Biochemist: The target is a PRC-barrel domain-containing protein from Ktedonobacterales.

Target sequence: METTSSRKWSELLGLPVYVPKLGKSLGTVVDFFFKEGSNSIYALRVHTRVNGDFALPVRGIKAIEVDRVTIDNENMLIKALPPLPQSQDLIGMPVVSEKDEALGEVSEISIALYPLNAMRLNALGISTNGHKARGISADSILSFTNEKVVVENHIARKLK

Starting minibinder sequence: SYNGKFTLPEFIKHMFELYEELDGKQFDLFIQIIKLMENGKTKSEEFKKVFKELYKELKEKFGKEKTEPMKIWFNSIQ

Computed backbone of the complex, before any changes:
């Protein structure tokens, strides 16, 4: 059994949330909720056709495979969404240095999946006008303030 | 009147701030509480029993000061 230490958010987006006991999917992954600072991912956001969106606590996830997320029962889906930032609050966000120098915008997110009880942001892809995304470790982010990602100066110099 | 510090989303956020420290039993109790709340069962004997067990577990782990707000919230919704 081979485990991937990280995975692109784009590869998790759209995955079915499967309950083996029911033999069916309850919905699809459409976002995640995370804590600024620690960059811990606390829950996935799951869209269901009839009942709308739910939070799925990451500790309630049994497995994340290439083609699906597995949970043991439907009670792991929580109607009340936590008031936490999501991937849609990160994608497109300006990235600046400590001196407010523009470095591009967030275009990609990678996630450290394992251990599942400590899922967290791993890295951000930073892009400028059609150029290839440059990766930075999420640990190099100083803050997510005023709708900007602020990175350390030594990291900003590497992105030039 | 009640100050309104805790709504259901705020209680969930509070529990998520603690959940990295929860063992399996404590997490299961947290989920049970959430599901009972979502089903309108906050005045039921089952809710009271599950909440008191969760509170006991969290108080032993984190201390009275950190857990007192959830007890106050519980009393306010009874």

Structural biologist: Every structure we discuss, and every gain, loss or lack of change in affinity, is computed rather than measured.

Biochemist: What does E38->G do in the binder's second helix?

Structural biologist: It is expected to reduce affinity sharply. E38 rests against target I78 and K79 and hydrogen-bonds to the K79 backbone. With glycine, the binder has no reliable placement on the target. Losing those contacts probably matters, and glycine may also loosen the helix.

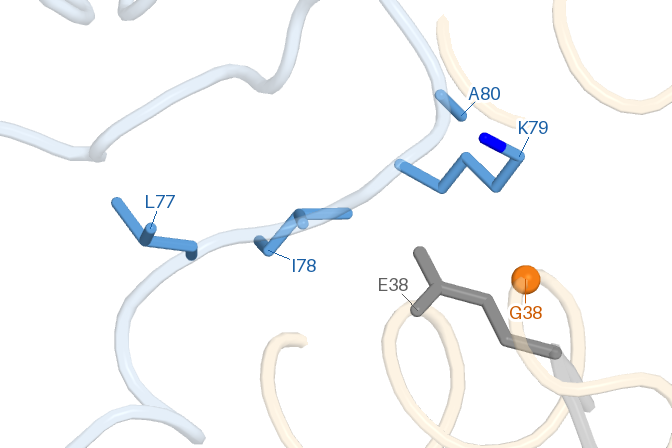
Binder E38->G near target I78, K79 and A80, with the old side chain gray, the new residue orange and target residues blue. These views use one predicted model apiece and draw its polar contacts as dashes; only those that persist from model to model count as bonds in the text.

Biochemist: And F27->Y, in the same helix?

Structural biologist: That too is expected to reduce affinity greatly. F27 lies against target P57, R59, G60 and M76, whereas tyrosine keeps only R59. Binder Y19 also loses its backbone hydrogen bond to that arginine. The site seems to have little tolerance for an added hydroxyl.

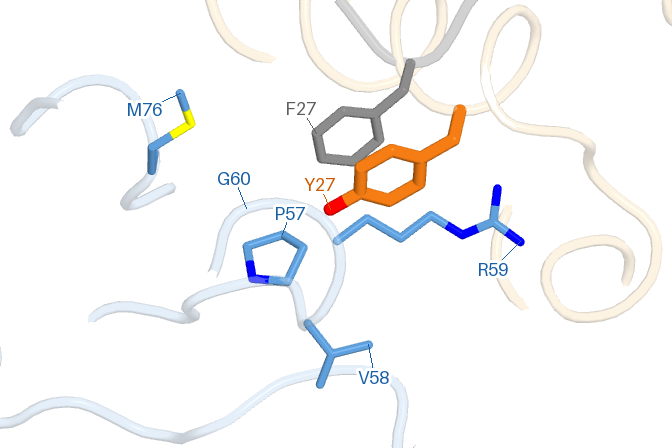
Binder F27->Y with target P57, R59, G60 and M76.

Biochemist: What about G24->Y, early in the second helix?

Structural biologist: A reduction in affinity is expected. G24 only grazes target R59, and tyrosine finds no lasting partner. Binder F27 also loses contact with target M76, so the added bulk may disturb the packing nearby.

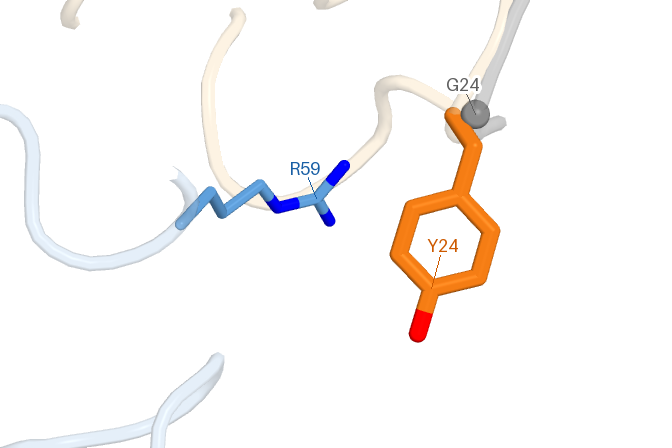
Binder G24->Y beside target R59.

Biochemist: How does the first helix take L8->P + F16->Q?

Structural biologist: The pair is expected to reduce affinity. Proline gives up leucine's contact with target A80, while glutamine keeps target Y42 and P82 but loses P57. The salt bridge from binder E17 to target K35 also goes. Weaker hydrophobic packing is a plausible cause, though the two substitutions cannot be separated.

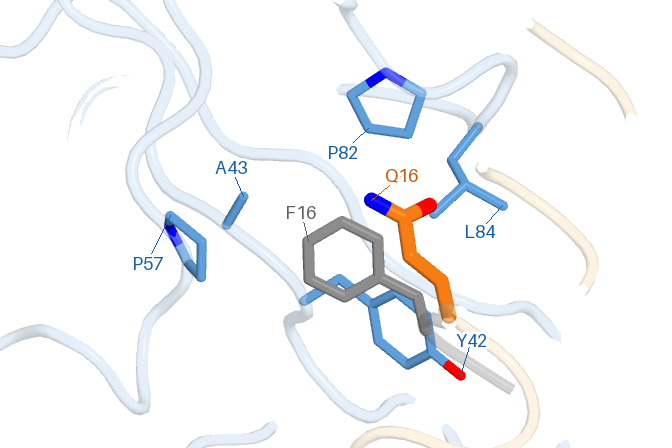
Binder F16->Q with target Y42, P57 and P82.

Biochemist: Does P9->Q, also in the first helix, matter?

Structural biologist: Affinity is expected to stay about the same. Proline skims target P83 and glutamine skims target L81, suggesting a peripheral position. Elsewhere, binder Y19 gains hydrogen bonds to the target backbone while binder E17 loses its salt bridge. The parent sequence stays as it is.

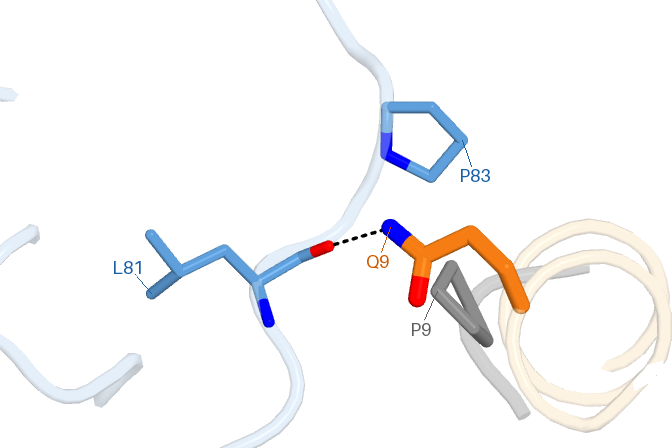
Binder P9->Q near target L81 and P83.

Biochemist: Further along that helix, what about E17->D?

Structural biologist: Essentially no change in affinity is expected, and E17 stays. Aspartate is one carbon shorter but still forms the salt bridge with target K35, so either acidic side chain appears able to reach.

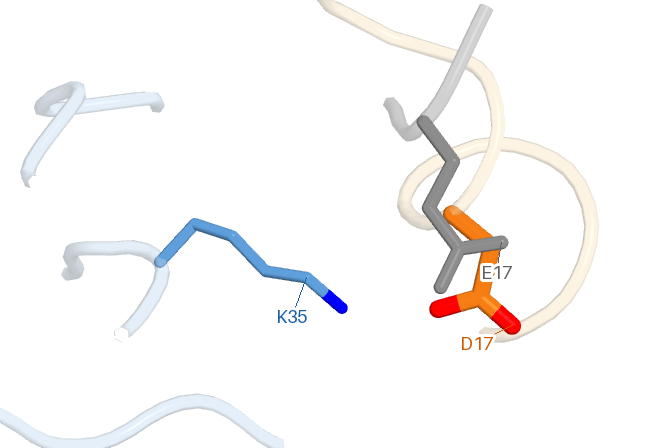
Binder E17->D beside target K35.

Biochemist: What happens with Y19->W + I31->R, one in each helix?

Structural biologist: Together they are expected to reduce affinity severely. Y19 contacts target Y42 and R59, while I31 lightly touches target P57, N75, M76 and I78. The mutant has no dependable binding geometry. A larger ring could crowd the interface, or a charge could be unwelcome beside that largely nonpolar patch.

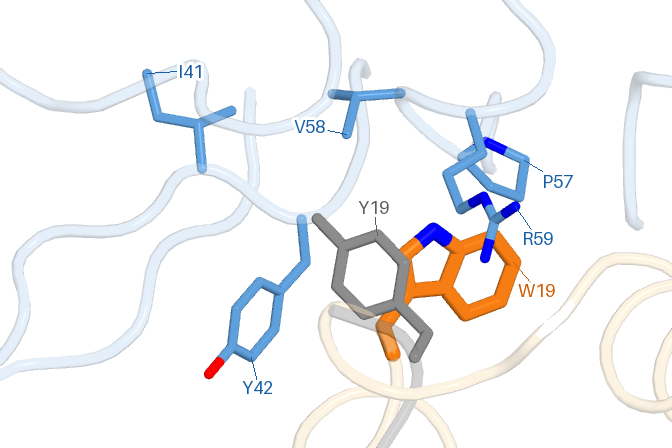
Binder Y19->W with target Y42, P57 and R59.

Biochemist: And the combination Y19->W + E38->D?

Structural biologist: This is expected to reduce affinity. Tryptophan keeps the backbone hydrogen bond to target R59 but leans on P57 instead of Y42 and R59. Aspartate hydrogen-bonds to the target backbone at K79 and A80 but loses I78, and binder F27 loses target G60. The lost packing may outweigh the gains, with either substitution responsible.

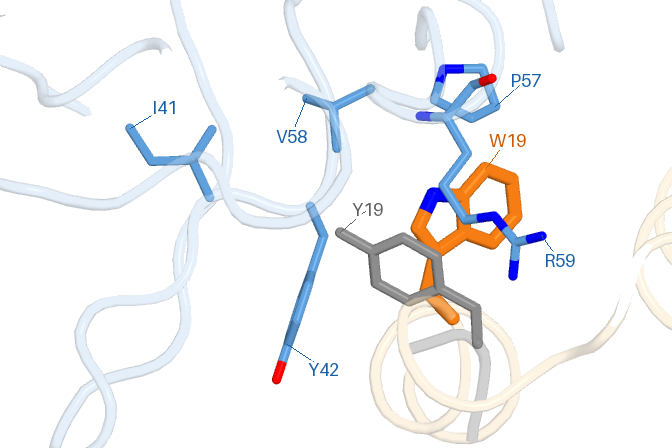
Binder Y19->W among target Y42, P57, V58 and R59.

Biochemist: What does F27->N do?

Structural biologist: A large reduction in affinity is expected. The binder can no longer be positioned with confidence. A small polar amide presumably cannot replace the phenyl ring across target P57, R59, G60 and M76.

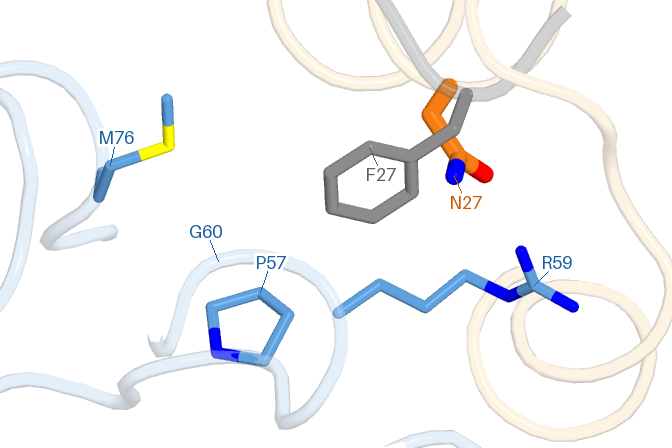
Binder F27->N with target P57, R59, G60 and M76.

Biochemist: How about Y19->S, near the end of the first helix?

Structural biologist: It is expected to enhance affinity greatly, and it enters the parent sequence. Serine gives up tyrosine's packing on target Y42 and R59, and the backbone hydrogen bond, leaving just a glancing contact with R59. However, binder F16 gains target A55 and I78, and binder F30 also reaches I78. My inference is that removing a bulky ring lets the other aromatic residues settle more closely.

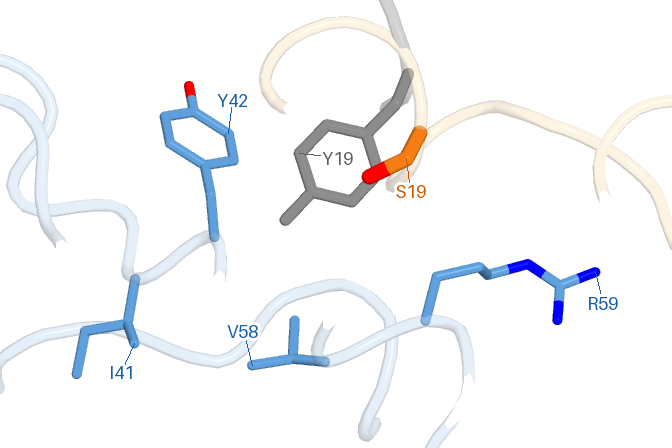
Binder Y19->S with target Y42, V58 and R59.

Biochemist: With S19 in place, what does F27->E do?

Structural biologist: Affinity is expected to be much reduced. Of the ring's target partners, glutamate keeps only R59. Binder F16 loses target A55, and binder F30 loses target I78. Even beside an arginine, a negative charge seems a poor exchange for a broad nonpolar surface.

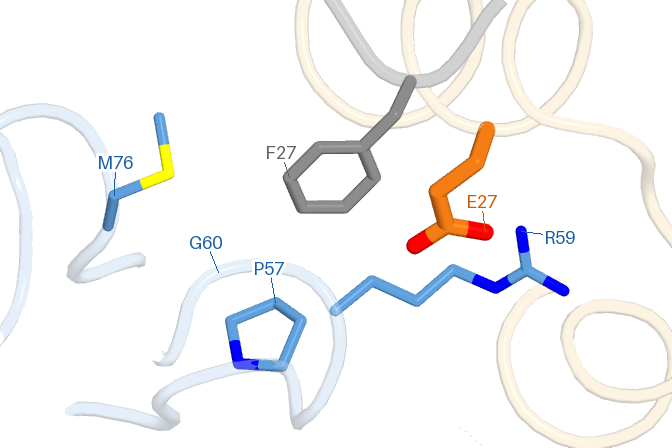
Binder F27->E with target P57, R59, G60 and M76.

Biochemist: What about L22->M, in the loop between the helices?

Structural biologist: Methionine is expected to enhance affinity and joins S19 in the parent sequence. Both residues make the same backbone hydrogen bond to target R59, so the contacts do not explain the gain.

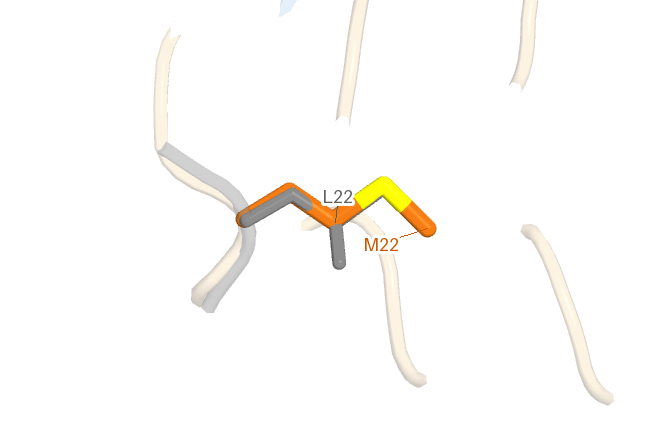
Binder L22->M, with no target residue close enough to be drawn.

Biochemist: How does F30->Y + K35->M fare in the binder's second helix?

Structural biologist: The expected effect is a steep reduction in affinity, with no trustworthy arrangement of the complex. In the parent sequence, F30 touches target I78, and binder K35 hydrogen-bonds to the backbone of target N75 and L77. Methionine's side chain cannot donate those bonds, and tyrosine brings a hydroxyl to a nonpolar contact. Either could be costly.

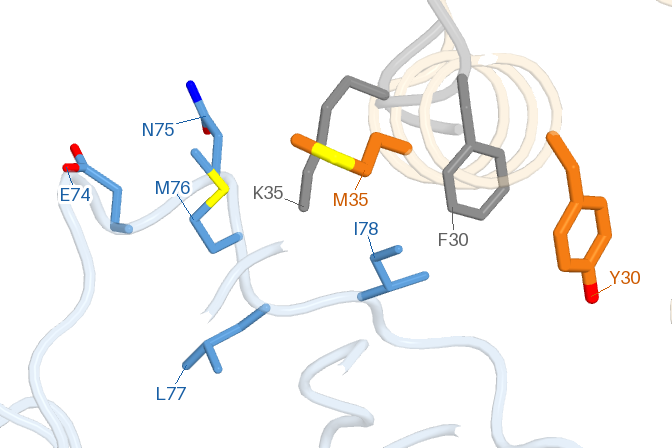
Binder F30->Y + K35->M near target N75, L77 and I78.

Biochemist: Back in the first helix, what does F16->V do?

Structural biologist: It is expected to reduce affinity substantially. F16 spans target Y42, A43, A55, P57, I78 and P82, but valine reaches only Y42. Binder I12 and K13 also lose target A80 and L84, respectively. Valine is hydrophobic but probably too short for this site.

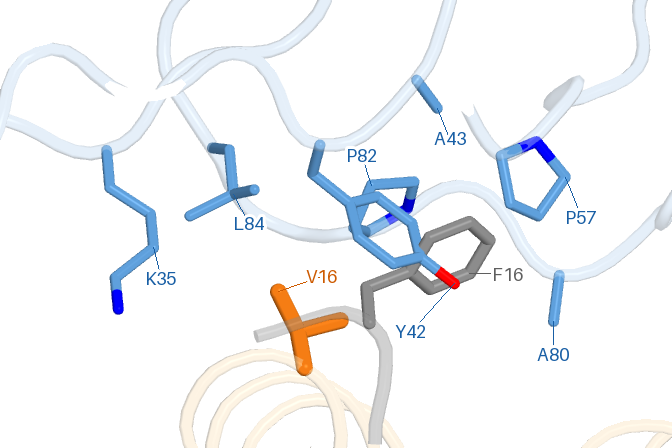
Binder F16->V with target Y42, A43, P57 and P82.

Biochemist: And E20->A + I34->M, in the first and second helices?

Structural biologist: These are expected to enhance affinity, and both enter the parent sequence. Alanine keeps target Y42 while giving up A118 and a backbone hydrogen bond to N117. Methionine, like isoleucine, rests on target I78. Binder F30 gains target P57, and binder I31 gains target I78. Closer nonpolar packing may explain the result, but neither substitution can take the credit alone.

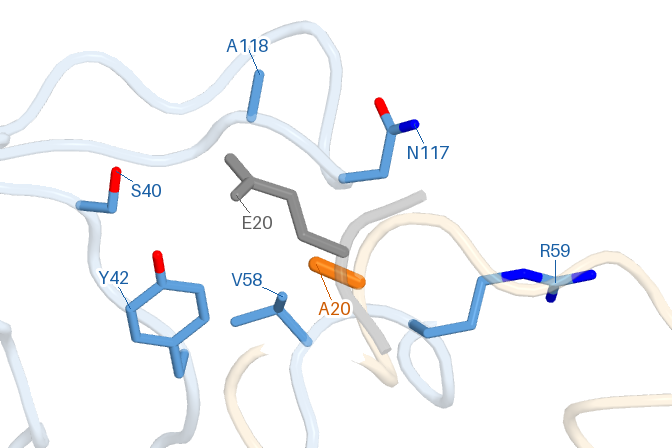
Binder E20->A with target Y42, N117 and A118.

Biochemist: On that background, what about F16->I?

Structural biologist: It is expected to leave affinity roughly unchanged, so F16 stays. Isoleucine keeps target I78 and P82 and adds Y42, while losing A43, A55 and P57. Its extra carbon may help it reach where valine cannot, although the two mutants have different parent sequences.

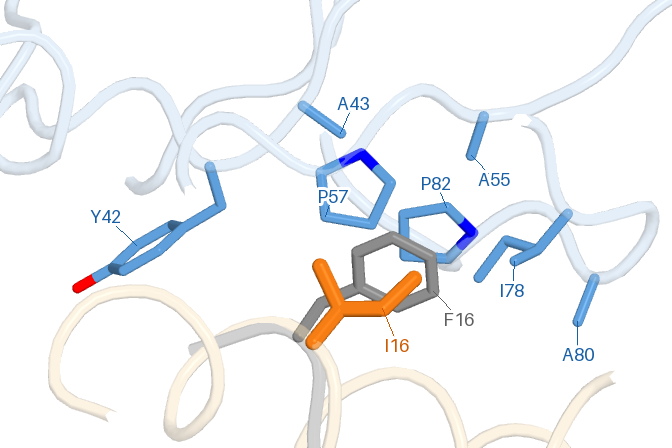
Binder F16->I with target Y42, P57, I78 and P82.

Biochemist: What is the effect of S19->D?

Structural biologist: Aspartate is expected to reduce affinity. Serine brushes target P57 and R59; aspartate also brushes Y42 and V58 but forms no salt bridge with the arginine. Binder A20 loses target Y42. A larger, charged group without a firm partner may interfere with close seating.

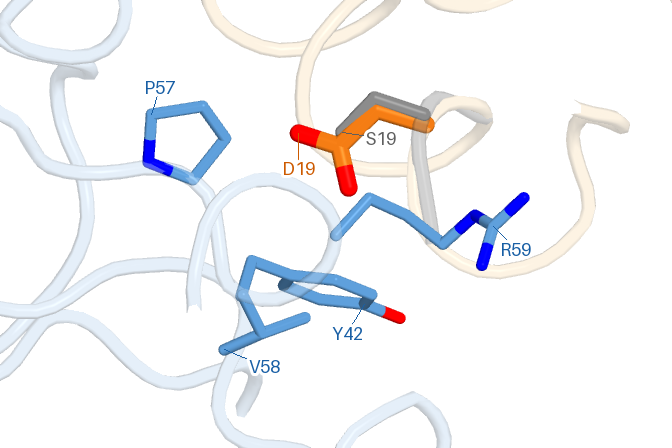
Binder S19->D with target Y42, P57, V58 and R59.

Biochemist: And F16->Q + D23->T, in the first helix and the loop?

Structural biologist: That mutant is expected to have greatly reduced affinity. Glutamine retains only target P82, losing A43, A55, P57 and I78, and binder F30 also loses P57. Position 23 hardly meets target R59 with either side chain. The contacts point toward the polar residue at 16, though a contribution from threonine cannot be excluded.

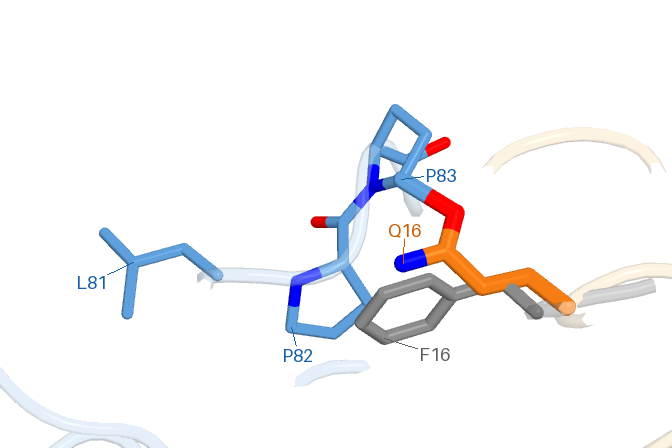
Binder F16->Q near target L81, P82 and P83, with the old binder laid onto the new pose.

Biochemist: Which sequence comes out best overall?

Structural biologist: The one carrying Y19->S + E20->A + L22->M + I34->M. Together these are expected to enhance affinity greatly over the start, and the interface is predicted with confidence.

Its sequence is: SYNGKFTLPEFIKHMFELSAEMDGKQFDLFIQIMKLMENGKTKSEEFKKVFKELYKELKEKFGKEKTEPMKIWFNSIQ

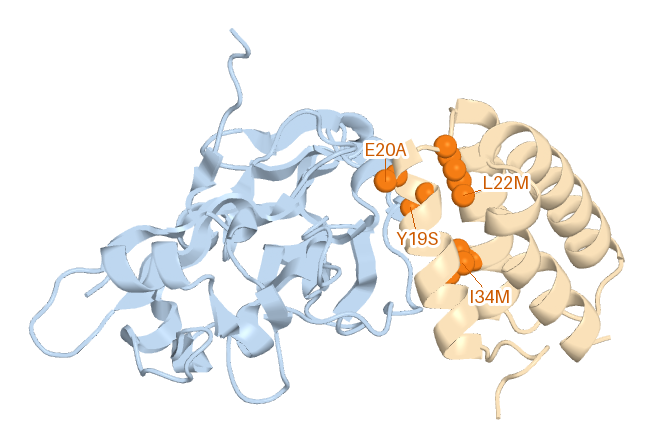
The whole final complex, with the target pale blue, the binder pale orange and side chains that differ from the start as orange spheres.

Biochemist: So what does this target want from a binder?

Structural biologist: The predictions favor a hydrophobic face spread across both helices. Binder F27 covers target P57, R59, G60 and M76, and tyrosine, asparagine and glutamate all do much worse there. Binder position 16 suits a large nonpolar side chain, phenylalanine or isoleucine, reaching target I78 and P82. Binder F30, I31 and M34 gather around target I78, while binder I12 covers target A80 and P82.

Around that face, they favor a small, neutral serine at binder position 19, methionine at 22, and alanine at 20 together with methionine at 34. The best design keeps binder K35 and E38 hydrogen-bonded to the target backbone at L77 and K79, and either acid at binder position 17 can pair with target K35.

On the binder, the predictions argue against polar groups at 27, valine or probably glutamine at 16, bulk or negative charge at 19, tyrosine at 24 and glycine at 38.